Mutational analysis of a minibinder against an AraC family transcriptional regulator

A tyrosine, offering both an aromatic face and a hydroxyl, marked one end of the site on the target, an AraC family transcriptional regulator from an unclassified Paenibacillus. All structures were computed, and every binding effect was predicted from them rather than measured.

Target sequence: MLATVYLSELEQQNERNTIYKVIQYVDREFRNKLKLQDLARQFHINSTYLGQLFRKQTGQGFSEYLNAKRIEEAKSLLKRTQLKISDIAVQVGFSNTDYFIDKFKLIVGVVPSVYKNENKNH

Starting 85-residue binder: SAKAEYQAIKAKMKNKRKQILANKASYLKAVDELEKSGKPELAKKLRKKVNEHFAPTLLGLVYEMEATVEELLADYGYKAKKLIQ

That tyrosine, target Y99, lay against binder E70, L73 and A74. On the same binder helix, helix 2, E64 hydrogen-bonded to target Q37, S47 and T48, while D75 paired with target K33 and K35. Each mutant was made from the best binder so far, the incumbent, and compared with it.

Mutant 1. Owing to K16D and E64M, the complex was predicted to weaken greatly. K16 had hydrogen-bonded to target S47 from helix 1, and methionine could not reproduce the polar network of E64. The mutant could not be placed reliably, and either loss may have been responsible.

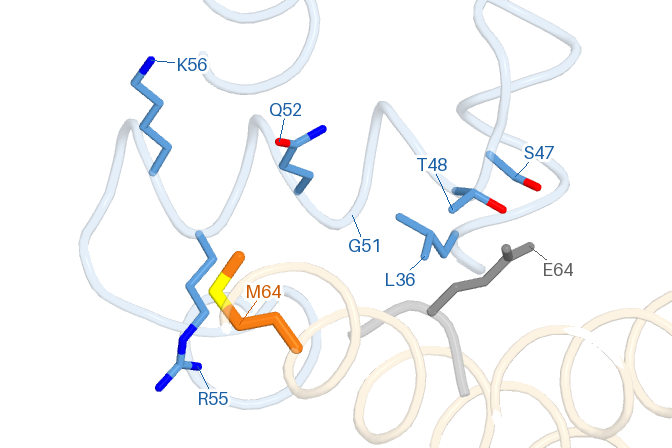
E64M laid onto the earlier pose near target L36, S47 and T48, with the old side chain gray, the new one orange and target residues blue. Here and below, any dashes link polar atoms that lie close in one sampled model; the description keeps to bonds found in a majority of the models.

Mutant 2. K12N and G60Y on the binder left predicted binding about level, and neither was kept. N12 lost the hydrogen bond that lysine had made to target Q37, while Y60 gave helix 2 a ring to rest on target Q52. Binder E64 and A67 lost their hold on target L36, so gains and losses may have cancelled.

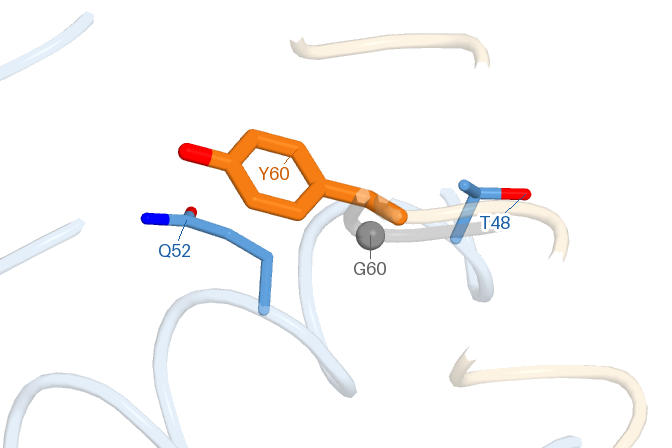
G60Y beside target T48 and Q52.

Mutant 3. By the model's reckoning, the Y27I and L61M mutant was a far weaker binder, with no dependable placement. Y27 on helix 1 had only grazed target T4, whereas L61 had rested on target T48. Flexible methionine may have fitted there less well, but these contacts hardly explained so large a drop.

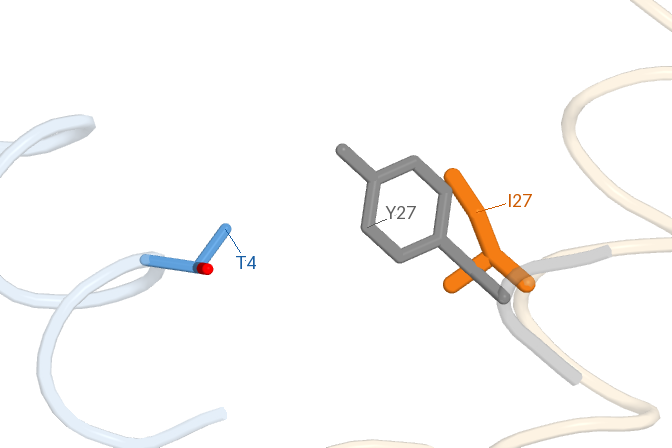
Y27I laid onto the earlier pose near target T4.

Mutant 4. Bearing K12E and P56Q, the binder was predicted to bind more strongly and became the incumbent. E12 preserved the hydrogen bond to target Q37 despite the charge reversal. Proline had scarcely reached target Q52, but the Q56 backbone hydrogen-bonded to it. Removing a proline may also have steadied helix 2.

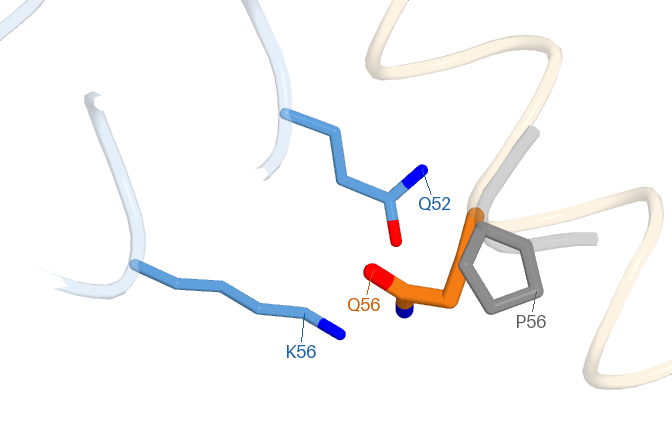
P56Q beside target Q52 and K56.

Mutant 5. With Y27D and Y63E, the modelled complex strengthened, and both were carried forward. Y63 had lain across target G51, Q52 and R55; glutamate stayed against G51 and R55 and added a salt bridge to the arginine, a plausible source of gain. D27 reached target L2 where tyrosine had no lasting contact, and binder H53 and F54 engaged target S8 and T4, respectively.

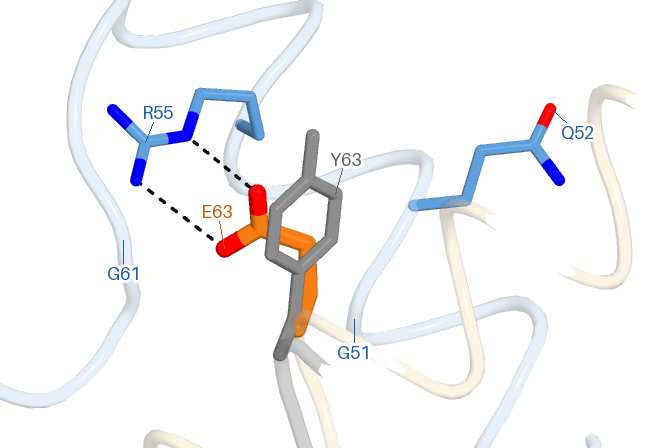
Y63E beside target G51, Q52 and R55.

Mutant 6. E63H, E64A and E71D on the binder sent predicted binding sharply down, leaving no trustworthy pose. Histidine removed the charge facing target R55, and alanine the carboxylate serving target Q37, S47 and T48. Aspartate shortened a side chain that had reached the backbone of target L36. Their separate costs were unresolved.

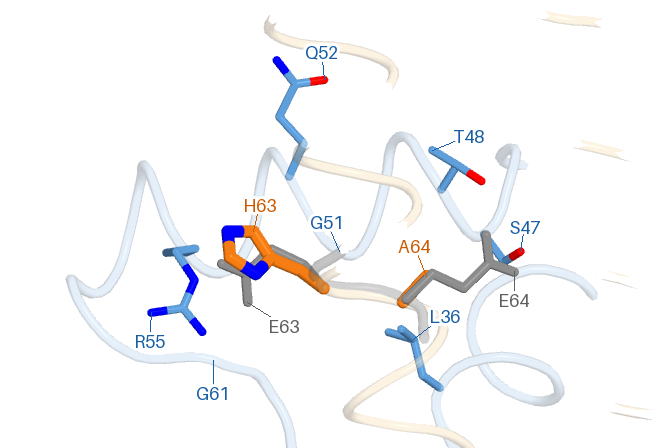
E64A and E63H near target S47, T48 and R55.

Mutant 7. As modelled, the E12Q and H53Y mutant was about as good a binder as the incumbent, which stayed. Q12 still hydrogen-bonded to target Q37, suggesting that this contact needed no charge. Y53 exchanged histidine's hydrogen bond to target S8 for close contact with target V5 and S8, apparently an even trade.

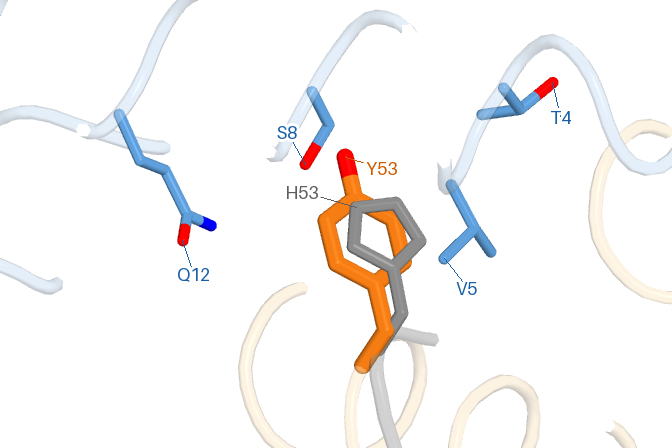
H53Y beside target V5 and S8.

Mutant 8. Carrying D27Y, L73I and D75E, the binder had roughly unchanged predicted strength and was not adopted. Y27 let go of target L2, and E75 lost the salt bridge to target K33. I73 sat more closely on target Y99 than leucine had, which may have compensated.

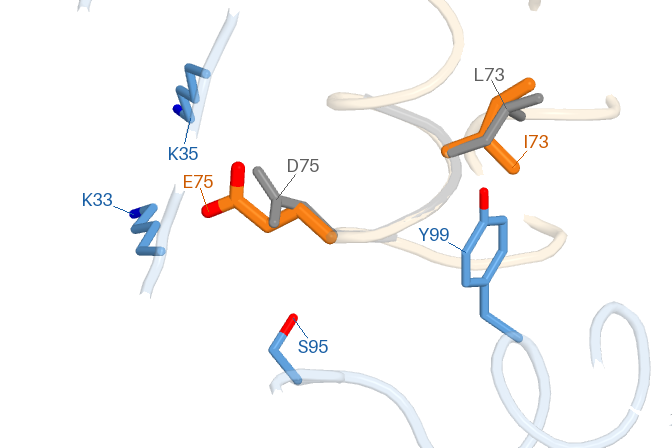
D75E and L73I near target K33, K35 and Y99.

Mutant 9. Owing to V50F, T68L and Y78N, the complex was predicted to strengthen, giving a new incumbent. F50 covered target A3, V5 and Y6, a stretch valine had hardly reached, and L68 settled against target Q37, which threonine had only brushed. Position 78 on helix 3 remained peripheral. Binder N23 and D27 also engaged target T4, so both nonpolar burial and better seating of helix 1 may have helped.

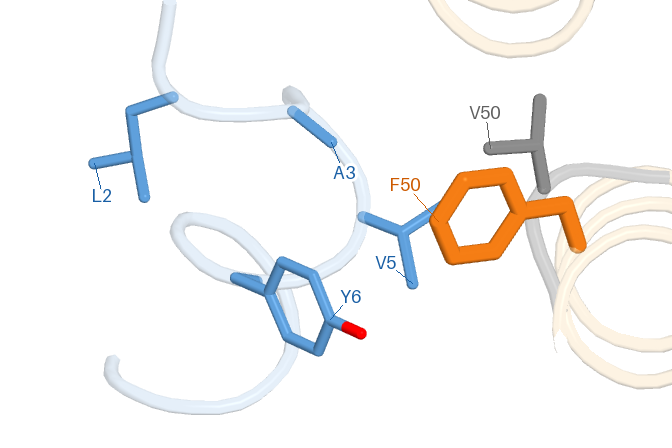
V50F beside target A3, V5 and Y6.

Mutant 10. T57S and E66N on the binder brought predicted binding down. Serine, like threonine, merely skimmed target T48 and Q52, and N66 lost a marginal approach to target R55. These small changes explained little, although binder N23 and D27 also disengaged from the target's N-terminal segment.

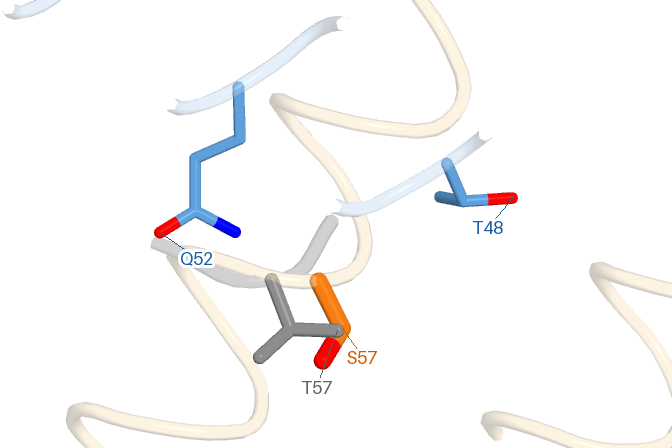
T57S beside target T48 and Q52.

Mutant 11. By the model's reckoning, the F54M and E70D mutant was a weaker binder than the incumbent. Methionine gave up the ring's contact with target V5, whereas D70 retained the bonds to target Y99 and K103. Binder N23 and D27 again came away, pointing to the target's N-terminal segment as the likelier site of the loss.

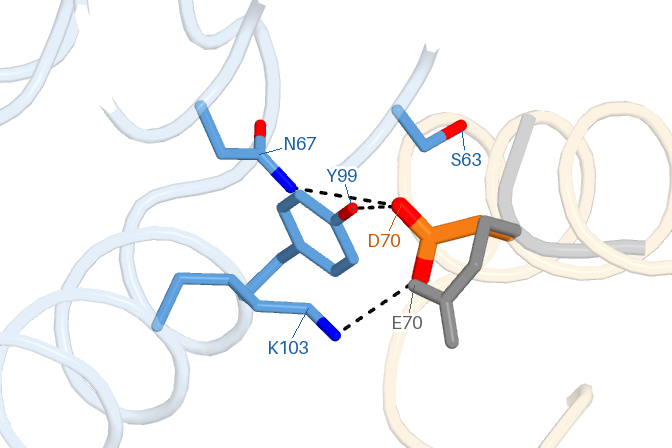
E70D beside target S63, Y99 and K103.

Mutant 12. Bearing E12S and D75Q, the binder was expected to bind less strongly. Serine, probably too short, lost the hydrogen bond to target Q37, and neutral glutamine forfeited the salt bridges to target K33 and K35. Binder N23 and D27 also lost contacts with target A3 and T4.

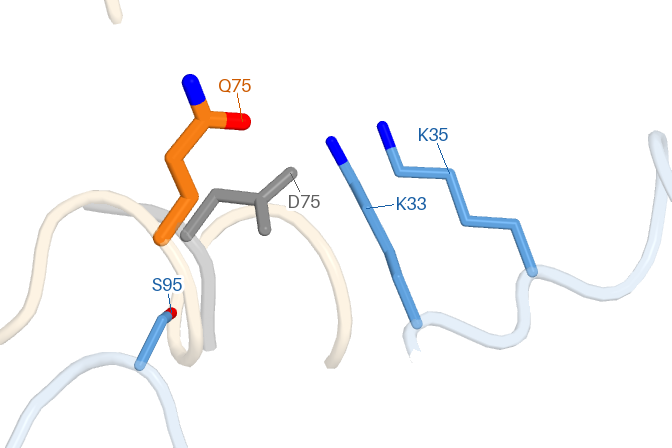
D75Q beside target K33, K35 and S95.

Mutant 13. With N23Y, D27Q and L68H, the computed complex weakened greatly. D27 had hydrogen-bonded to the backbone of target T4 and V5, a role suited to a short carboxylate at the start of a helix; glutamine only grazed target Y6. Y23 met target V5 instead of T4, and H68 stayed against target Q37. The lost backbone bonds probably contributed, as may a broken salt bridge between binder K49 and target E9.

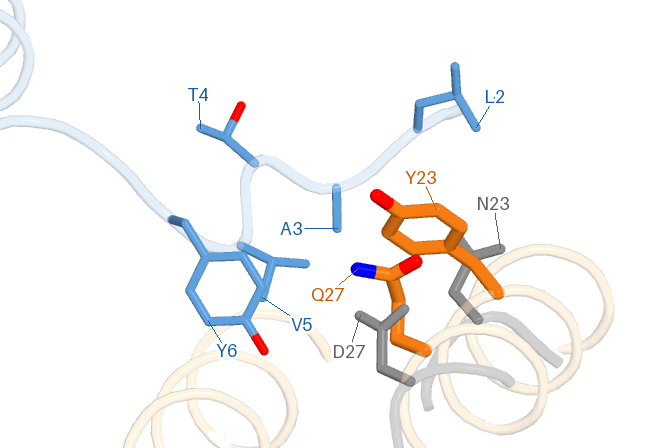
D27Q and N23Y near target A3, T4, V5 and Y6.

Mutant 14. E70D and D75E on the binder lowered predicted binding, although both conserved charge. D70 still bonded to target Y99 and K103, but the longer E75 no longer paired with target K33 and K35. Binder N23 and D27 loosened too. Side-chain length appeared to matter to the lysine pairing.

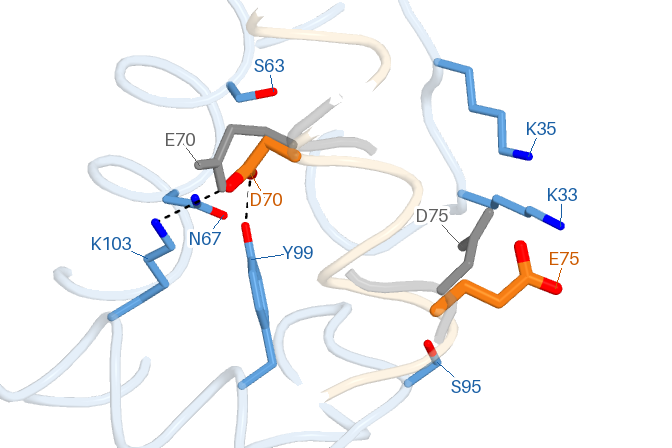
E70D and D75E near target K33, K35, Y99 and K103.

Mutant 15. The model rated the D27S, L73I and G77L mutant a far weaker binder and found no reliable arrangement. Serine removed the carboxylate that had held target T4 and V5, and leucine may have strained the binder's loop near target N96 by replacing a flexible glycine. L73I, facing target Y99, had been tolerated in mutant 8 and seemed less suspect.

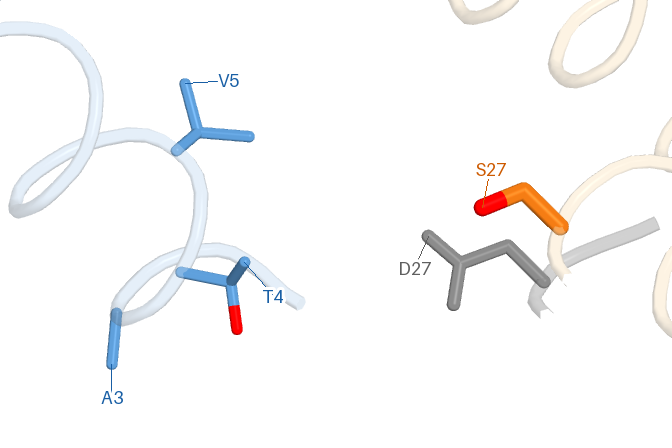
D27S beside target A3, T4 and V5.

Mutant 16. Carrying F54Y, E63P and E71W, the binder was predicted to bind far less strongly, with its placement uncertain. Proline removed the partner of target R55 and probably distorted helix 2. Bulky tryptophan replaced a glutamate fitted against target K35 and L36, and Y54 added a hydroxyl to the ring that had met target V5.

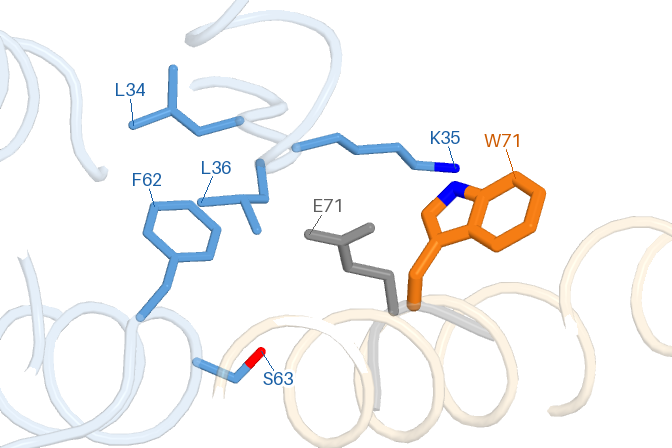
E71W laid onto the earlier pose near target K35, L36 and F62.

Mutant 17. Owing to E12M and E63V, the modelled complex weakened greatly. Methionine touched target Q37 without the former hydrogen bond, and valine reached target G51 but not R55. Binder N23 and D27 also lost contacts. Nonpolar contact seemed a poor substitute for the polar pairings.

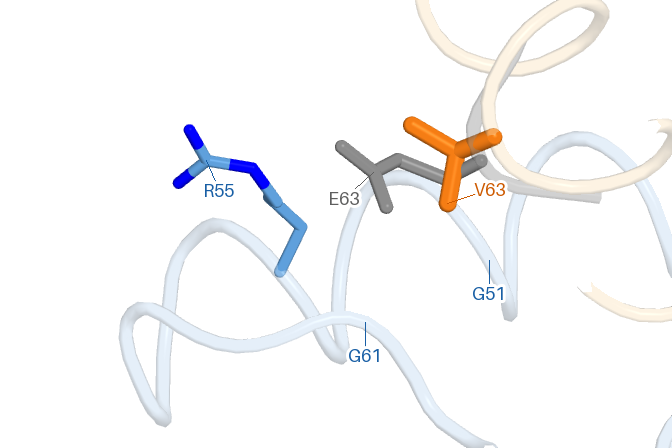
E63V beside target G51 and R55.

Mutant 18. D27F, E63Y and A74D on the binder drove predicted binding far down. F27 abandoned the hydrogen bonds to target T4 and V5, Y63 lay on target R55 without a salt bridge, and binder F50 left target A3 and V5. D74 kept alanine's partners, target S95 and Y99, and added target F94 and the N96 backbone, but any benefit was apparently outweighed.

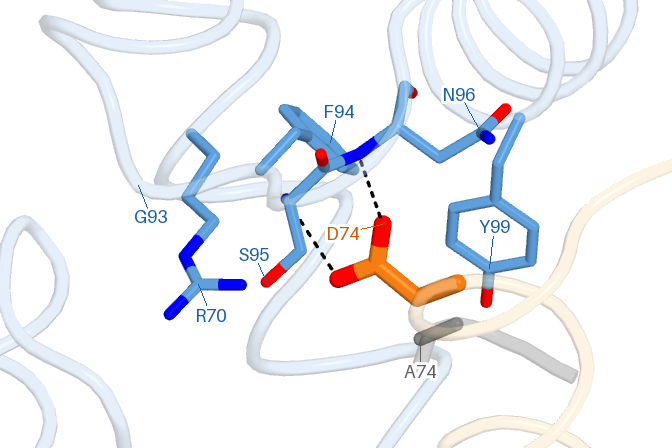
A74D beside target F94, S95, N96 and Y99.

The best design overall was mutant 9, which had accumulated K12E, Y27D, V50F, P56Q, Y63E, T68L and Y78N. Its interface was modelled with confidence, and its predicted binding was far better than that of the starting binder.

Final sequence: SAKAEYQAIKAEMKNKRKQILANKASDLKAVDELEKSGKPELAKKLRKKFNEHFAQTLLGLVEEMEALVEELLADYGNKAKKLIQ

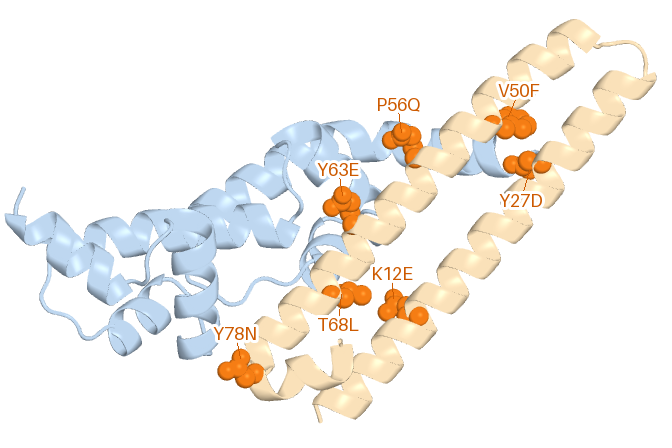
The whole final complex, with the target pale blue, the binder pale orange and side chains that differ from the start as orange spheres.

The predictions favored a binder with acidic side chains along helix 2: E63 for target R55, E64 for target Q37, S47 and T48, E70 for target Y99 and K103, E71 for the target L36 backbone, and a short D75 for target K33 and K35. They also favored nonpolar contacts, with binder F50 and F54 around target V5 and binder L68 on target Q37. On helix 1, a long polar residue at position 12 reached target Q37, and D27 held the backbone of target T4 and V5, although it had been replaceable in mutant 8, before those bonds formed.

Disfavored mutants included those that stripped the charge from binder E63 or E64, replaced D27 once it was anchored, or put proline into helix 2. Even swaps between aspartate and glutamate could cost a salt bridge. Because every mutant combined mutations, each single-position preference remained an inference.